The starting design was a 115-residue nanobody modelled against a general stress protein from Bacillaceae.

Target sequence: MKQIHSIEEFNSILEEKSPAFLLKHSTTCPVSQAAYEEYESFTSSNSSVPAYFLTVQDARPVSNHVAEEYHIKHESPQAILFLNKDVVWHASHWKITEDSLAKAVSENS

Starting design: QLQLVESGGGLVQAGGSMRLSCAASRNVPFPYMGWHRQAPGKQRELVAKILRGRISYADSVKGRFTISRDNTKNTVYLQMNSLKVEDTAVYYCAAAAEGDTEGYWGQGTQVTVSS

Predicted starting complex, target first:
């Protein structure tokens, strides 16, 4: 999975990739560390959907942009699945698991 | 209302050992318990964690540090062996209960390794 740092990078991903995952991660949050581990484990064994993440500490403008443009309440951790430039699934906190990520792909691809 | 209380820090010579403890003030399940550290002028970094029974270590401490937890308490331990000067930092306990949105931090305990 690849870290993104700018709105330009985010927009380019949506132009070039469908479907695609984004994780909003907080490096100082224990719950976010748990979600990051689930996300990393899932994405390293499942390469069919390109996976990206941002850290809220590094890329707050991107995090705000996603919340505003797609009308999704900002949460951290938060995993989002995009399909054809639209949000088709999202989950936050302890709901981010290998199983929920796999199910999101299965049900929305 | 939830408090994490660290103990066991202090001064130790390089090559020595030290054991840190962290007890949670509530007796509830914690799927996540772990240790982070922050050296002077550096960002806080993960040292070791237990997540749903799975143990992970930072590369810099593998083989020297051991994380464990007490089955009968919400207490997590960090056994630190073969300590190096670069292990000098404030060590923070971290925990998250099921249903938490962020989790909890202890106040930190200083570990100083002298050459």
């Amino acid at each position: 999975m690849k870290q993104i740092h700018s709105i330009e990078e985010f927009n380019s991903i949506l132009e070039e990739k469908s479907p695609a995952f984004l994780l909003k991660h907080s490096t100082t949050c224990p719950v976010s560390q748990a979600a990051y581990e689930e996300y990393e484990s899932f994405t390293s064994s499942n390469s069919s959907v390109p996976a990206y993440f941002l850290t809220v500490q590094d890329a707050r403008p991107v995090s705000n942009h996603v919340a505003e443009e797609y009308h999704i309440k900002h949460e951290s951790p938060q995993a989002i699945l995009f399909l054809n430039k639209d949000v088709v699934w999202h989950a936050s906190h302890w709901k981010i698991t290998e199983d929920s990520l796999a199910k999101a792909v299965s049900e929305n691809s | 209302q939830l408090q994490l209380v660290e103990s066991g820090g202090g001064l130790v010579q390089a090559g020595g050992s030290m054991r840190l403890s962290c007890a949670a003030s509530r007796n509830v399940p914690f799927p996540y318990m772990g240790w982070h550290r922050q050296a002077p002028g550096k960002q806080r970094e993960l040292v070791a964690k237990i997540l749903r029974g799975r143990i992970s270590y930072a590369d810099s401490v593998k083989g020297r540090f051991t994380i464990s937890r007490d089955n009968t308490k919400n207490t997590v331990y960090l056994q630190m062996n073969s300590l190096k000067v670069e292990d000098t930092a404030v060590y923070y306990c971290a925990a998250a209960a099921e249903g938490d949105t962020e989790g909890y931090w202890g106040q930190g305990t200083q570990v100083t390794v002298s050459s």

Residues are numbered sequentially along each chain, not by an antibody scheme, and every change was made in the binder. All structures and outcomes came from computational predictions of the interface, not from measurement.

The target's Trp94 was a hub: binder Pro31, Arg52 and Ala96 lay against it, while Ala97 and Asp100 made backbone hydrogen bonds to it. Beside it, binder Thr101 met target His93. Along a target helix, binder Leu51 covered Ala34 and Glu37, and binder Lys49 formed a salt bridge with that glutamate. Binder Tyr32, Glu102 and Trp105 held the target stretch from Thr28 to Val31, with a backbone-to-backbone hydrogen bond joining Glu102 to target Val31.

## Candidate 1

Leu51Tyr, Ala96Leu and Asp100Lys together lowered computed binding. The original residues had contacted target Ala34, Glu37 and Trp94, but the variant could not be placed reliably. Three larger side chains may have crowded the interface, though none could be blamed alone.

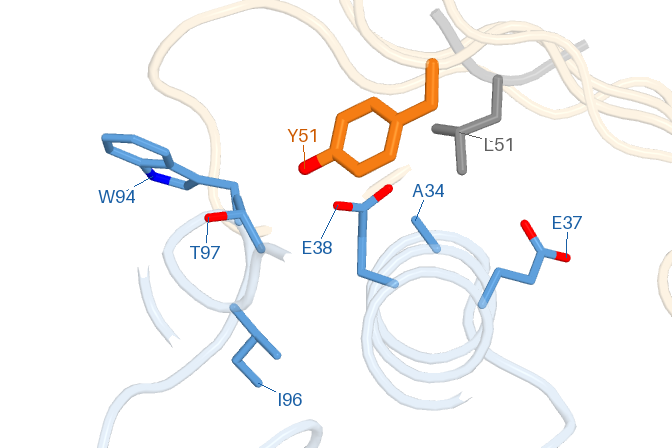
Leu51Tyr near target Ala34, Glu37, Glu38 and Trp94, with the old side chain gray, the new one orange and target residues blue. Each close-up shows one of several predicted models, with close polar atoms joined by dashes; some don't hold up in repeat predictions, and the text doesn't count them.

## Candidate 2

Pro31Val was predicted to bind better and became the working design. Valine in CDR1 rested on target Trp94, as proline had. Binder Tyr32 gained contact with target Gln33 and binder Arg54 formed a salt bridge with target Glu37, although the backbone bond to target Val31 was lost. Removing proline's rigid ring may have let the loop settle differently while keeping a nonpolar contact.

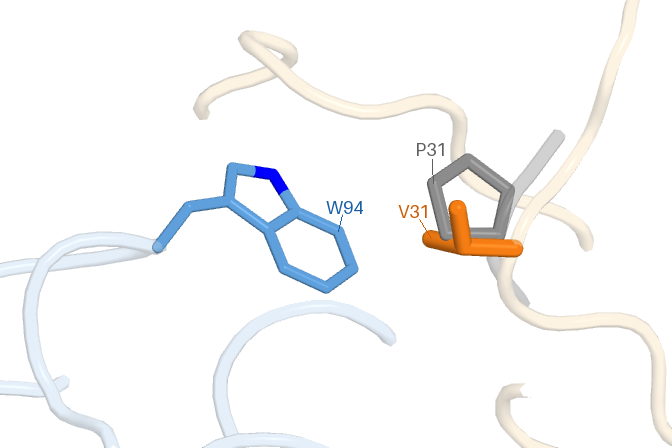
Pro31Val beside target Trp94.

## Candidate 3

With Gly99Asp in CDR3, computed binding went down. Glycine had only grazed target Trp94, and the variant had no dependable pose. The loop may have needed glycine's flexibility, or tolerated a charge poorly beside the aromatic ring.

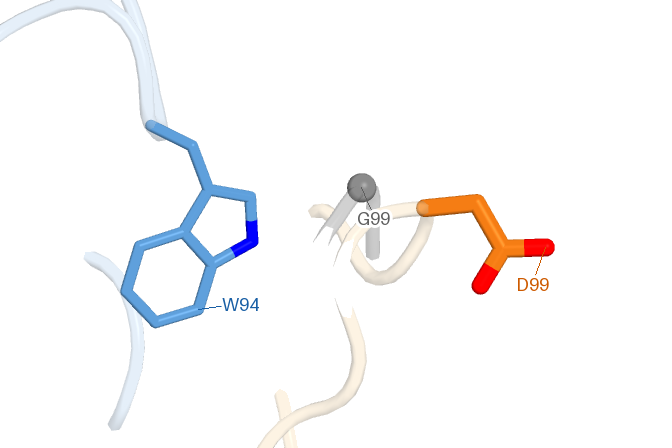
Gly99Asp with target Trp94.

## Candidate 4

Leu51Asn made the design less likely to bind, by the model. This CDR2 leucine had lain against target Ala34 and Glu37, whereas the variant's placement was uncertain. A polar amide was probably a poor substitute for nonpolar packing on the helix.

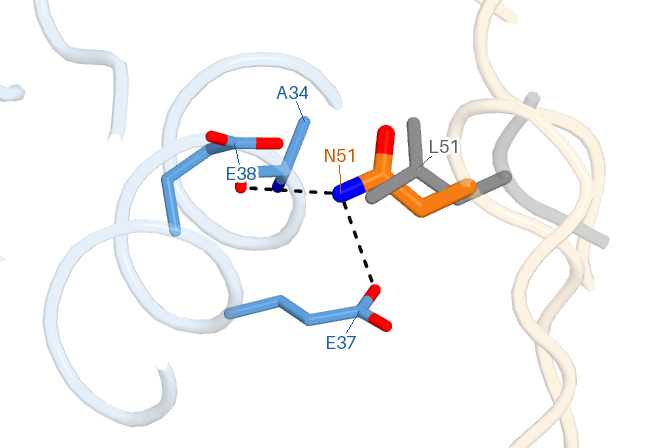
Leu51Asn alongside target Ala34, Glu37 and Glu38.

## Candidate 5

Arg54Tyr, also in CDR2, was predicted to bind worse. No trustworthy pose emerged, but neutral tyrosine could not have replaced arginine's salt bridge with target Glu37. This suggested that positive charge suited the acidic patch.

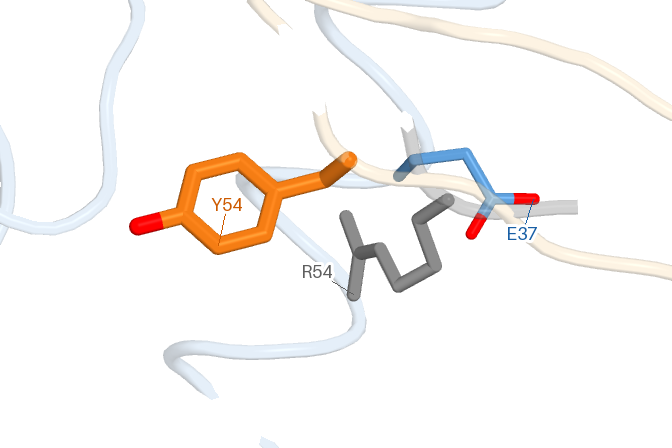
Arg54Tyr next to target Glu37.

## Candidate 6

Combining Ala95Asp, Glu98Asp and Tyr104Trp in CDR3 reduced computed binding. Binder Ala95 and Tyr104 had only brushed target Pro30, as Glu98 had target Trp94. The model could not place the variant with confidence, and these marginal contacts did not explain the decline.

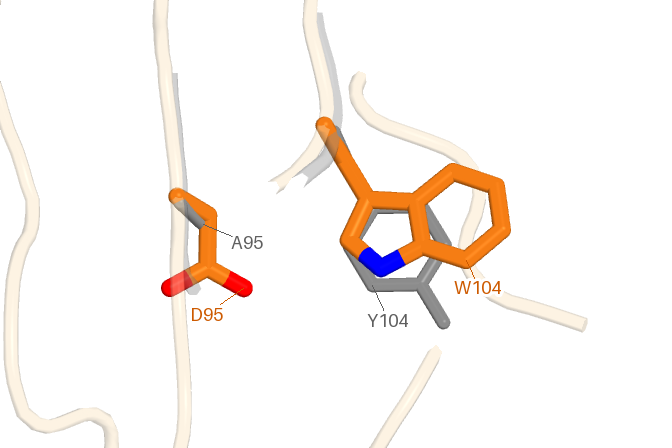
Ala95Asp and Tyr104Trp, with no target residue near enough to draw.

## Candidate 7

The candidate carrying Val28Asp, Thr101Ser and Glu102Tyr was predicted to bind worse. Binder Val28 had made no stable contact, Thr101 had leaned on target His93, and Glu102 had skimmed target Cys29, Pro30 and Val31. The new arrangement was unresolved, and the three effects could not be separated.

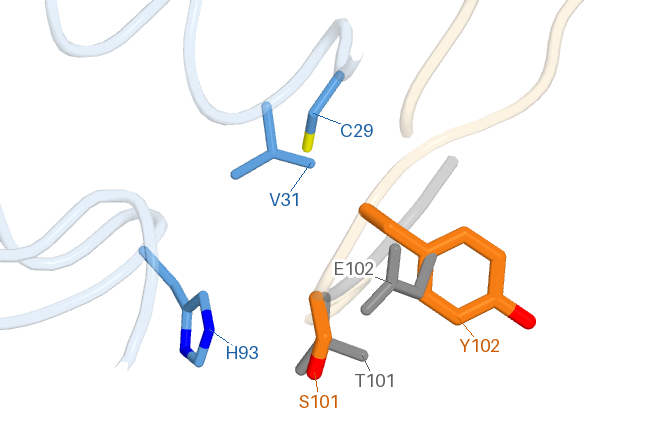
Thr101Ser and Glu102Tyr with target Cys29, Val31 and His93.

## Candidate 8

Arg52Lys, Arg54Tyr and Ala97Met sent computed binding sharply down, leaving no reliable pose. Arg52 had been at the fringe of target Glu38 and Trp94, Arg54 had paired with target Glu37, and Ala97 had made a backbone hydrogen bond to Trp94. Arg54Tyr alone had cost less, so one or both of the other changes probably added to the loss.

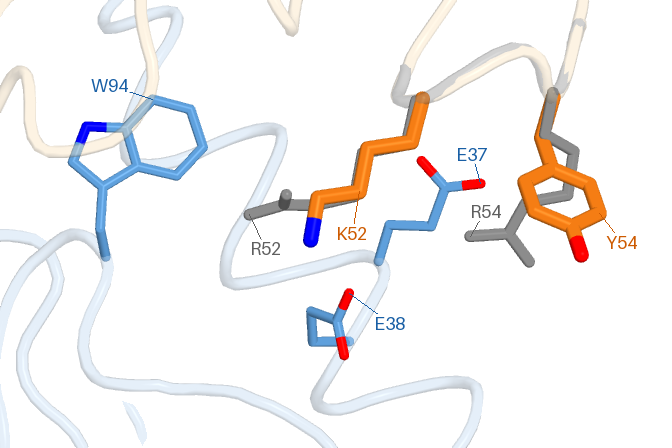
Arg52Lys and Arg54Tyr, laid onto the earlier design's pose, with target Glu37, Glu38 and Trp94.

## Candidate 9

Arg52Leu raised computed binding and joined Pro31Val in the working design. Where arginine had hardly reached target Glu38 and Trp94, the CDR2 leucine packed against Trp94, plausibly because a compact nonpolar side chain suited the indole ring. Binder Tyr32 shifted from target Pro30 and Gln33 to Ala34, which binder Leu51 released. Binder Leu46 and Lys49 gained contacts with target Glu37 and Glu38, respectively.

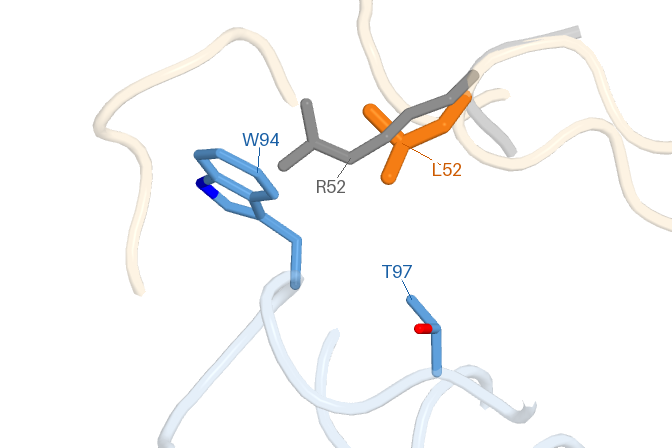
Arg52Leu, with the old binder laid onto the new pose, near target Trp94 and Thr97.

## Candidate 10

Tyr57Asn left computed binding essentially unchanged and was not kept. The CDR2 tyrosine had made only glancing contact with target Glu37, and asparagine made no lasting contact, consistent with a peripheral position.

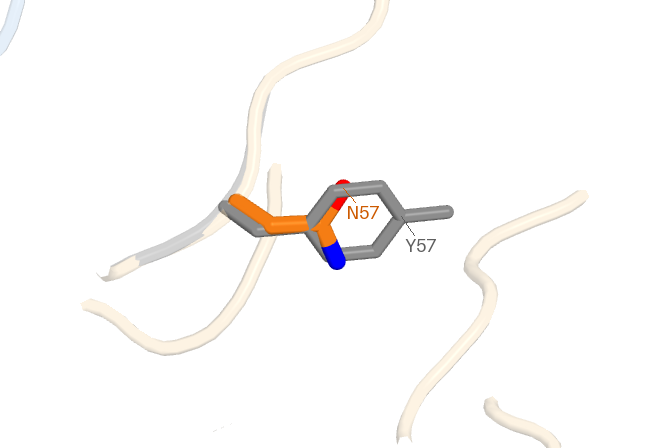
Tyr57Asn, with no target residue close enough to show.

## Candidate 11

With Leu52Arg, Gly99Ser and Thr101Pro, the design was predicted to bind far worse. The restored arginine still met target Trp94, serine lost glycine's faint contact with it, and proline lay against both target His93 and Trp94. Elsewhere, binder Lys49 and Leu51 lost their packing on target Glu38, and the backbone bond to target Val31, present again in the working design, disappeared. Undoing Arg52Leu probably contributed, and proline may have strained CDR3, but neither was isolated here.

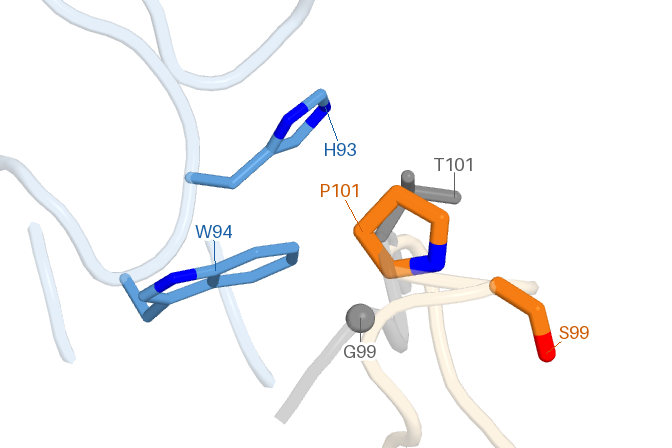
Thr101Pro and Gly99Ser beside target His93 and Trp94.

## Candidate 12

Tyr32Lys made binding far less likely, by the model. The CDR1 tyrosine had covered target Ala34, and without it no convincing placement was found. A flexible, charged lysine seemed unable to replace a broad ring over this small nonpolar residue.

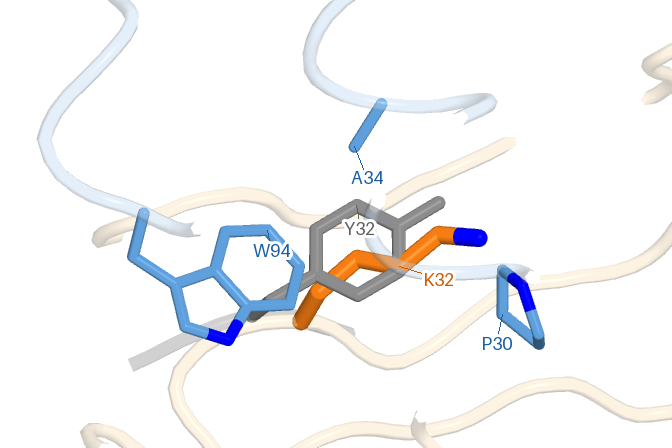
Tyr32Lys among target Pro30, Ala34 and Trp94.

## Candidate 13

After Ser56Thr in CDR2, computed binding fell. Serine had lightly touched target Glu37 and Glu38, while threonine grazed only Glu38. Binder Lys49 gained a hydrogen bond to the backbone of target Ala34. These small shifts offered no clear explanation.

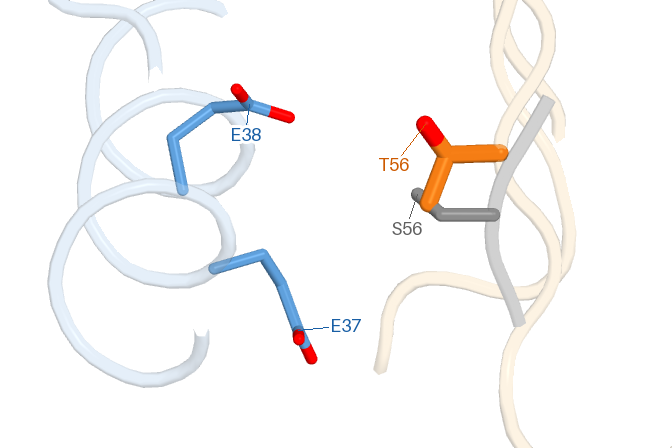
Ser56Thr near target Glu37 and Glu38.

## Candidate 14

Gly103Tyr in CDR3 caused a large drop in computed binding. Glycine had scarcely met target Pro30 and Val31, whereas tyrosine pressed on Pro30 and Trp94, and binder Asp100 gained a backbone hydrogen bond to Trp94. However, binder Tyr32, His36 and Leu46 lost their packing on target Ala34, Gln33 and Glu37, respectively. The ring may have wedged the binder away from the helix.

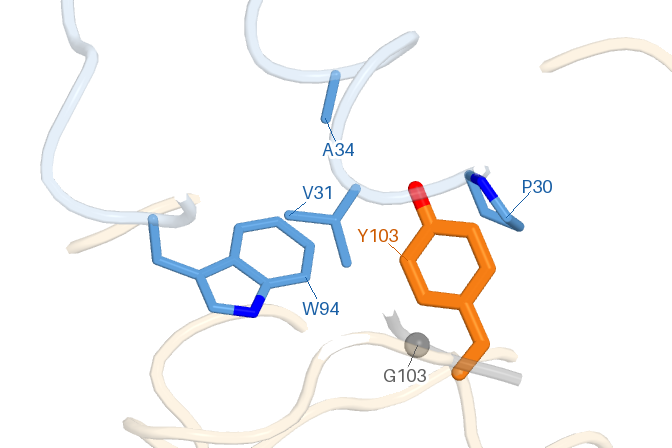
Gly103Tyr with target Pro30, Val31, Ala34 and Trp94.

## Candidate 15

Val28Asp, Thr101Tyr and Glu102Gly together increased computed binding, and all three entered the working design. Binder position 28 remained without steady target contact. In CDR3, tyrosine took over threonine's contact with target His93, while glycine gave up glutamate's packing on target Cys29 but kept the backbone bond to target Val31. Aromatic packing against histidine or a more flexible backbone may have helped, although no single change could be credited.

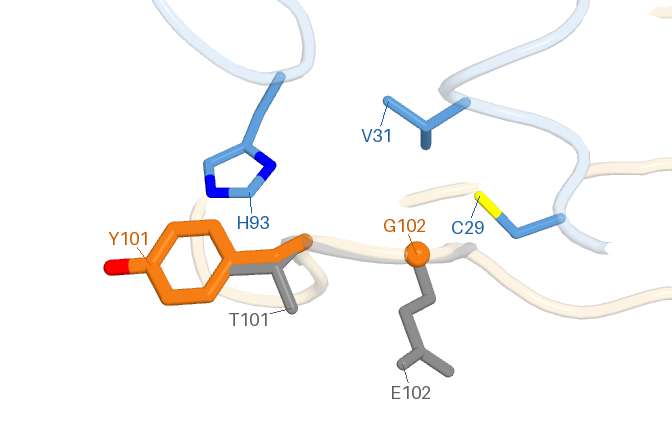
Thr101Tyr and Glu102Gly with target Cys29, Val31 and His93.

## Candidate 16

Gly103Leu was predicted to bind much worse. Leucine replaced glycine's faint contacts with packing on target Pro30 and Trp94, and binder Tyr32, Leu51 and Ala96 also gained contact with Trp94. Yet Tyr32 left target Ala34, and binder His36 lost both its hydrogen bond and its packing with target Gln33. As with tyrosine, bulk here appeared to add contact with Trp94 at the expense of the helix.

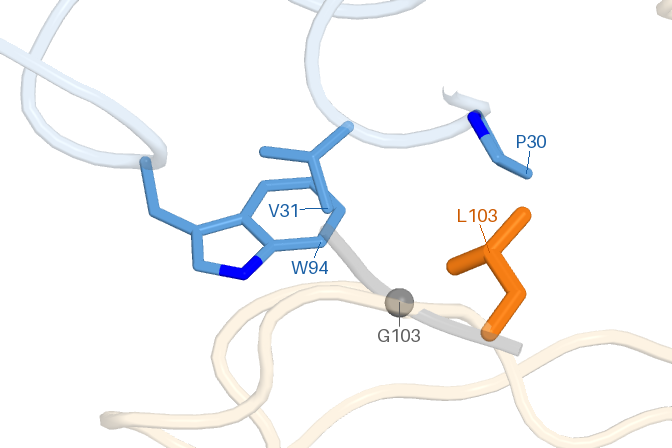
Gly103Leu near target Pro30, Val31 and Trp94.

## Candidate 17

Gly102Val lowered computed binding. The backbone bond to target Val31 persisted and binder Leu51 gained contact with target Trp94, so the contacts did not account for the result. Valine's branching close to the backbone may have restricted the loop.

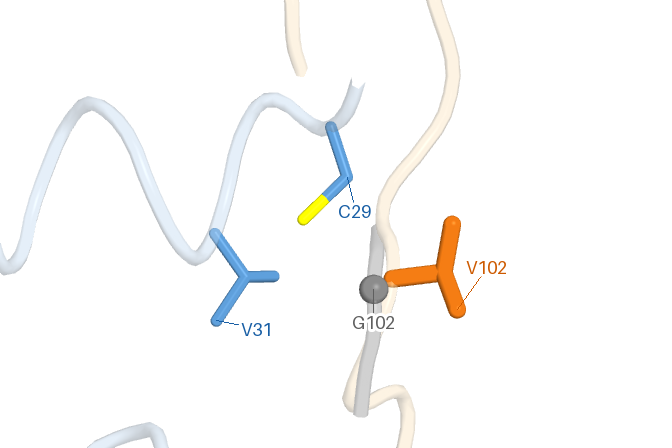
Gly102Val beside target Cys29 and Val31.

## The final design

The best design overall was candidate 15, which carried Val28Asp, Pro31Val, Arg52Leu, Thr101Tyr and Glu102Gly. It was predicted to bind far better than the starting design, with moderate confidence in the modelled interface.

Final design: QLQLVESGGGLVQAGGSMRLSCAASRNDPFVYMGWHRQAPGKQRELVAKILLGRISYADSVKGRFTISRDNTKNTVYLQMNSLKVEDTAVYYCAAAAEGDYGGYWGQGTQVTVSS

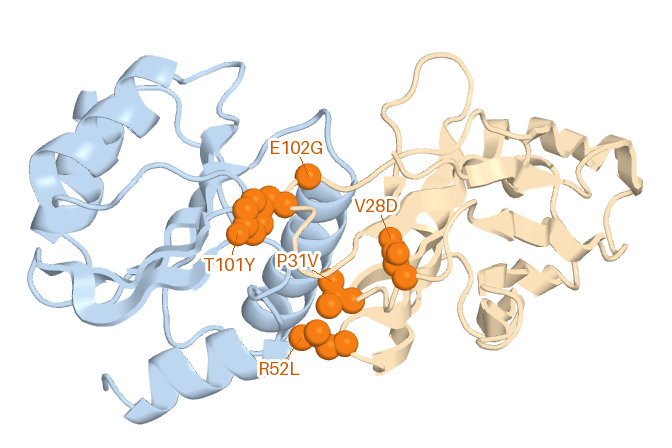
The whole final complex, with the target pale blue, the binder pale orange and side chains that differ from the start as orange spheres.

## What the target wants from a binder

Around target His93 and Trp94, the predictions favored nonpolar and aromatic partners. Binder Val31 and Leu52, each supported by a single change, lay against Trp94, and binder Glu98 added packing and a backbone hydrogen bond there. Binder Tyr101 covered His93, though it was tested only in combination.

On the target helix, they favored nonpolar packing bordered by positive charge. Binder Tyr32 sat on target Ala34, Leu46 on Glu37, and Leu51 on Glu38 and the nearby loop residue Thr97. Binder Lys49 and Arg54 formed salt bridges with target Glu38, and Arg54 also reached target Asp99.

From target Thr28 to Gln33, they favored a close approach, with glycines at binder positions 102 and 103 and a backbone bond from Gly102 to target Val31. The binder's framework residues His36, Ala94 and Trp105, which were never varied, packed around target Pro30. His36 also hydrogen-bonded to target Gln33, and Trp105 to the backbone of target Thr28.

The predictions disfavored bulk at binder position 103 and lysine at 32 most strongly among single changes, followed by asparagine at 51, tyrosine at 54, threonine at 56, aspartate at 99 and valine at 102. Extra contact with target Trp94 did not pay when it came with a loss of contact along the helix.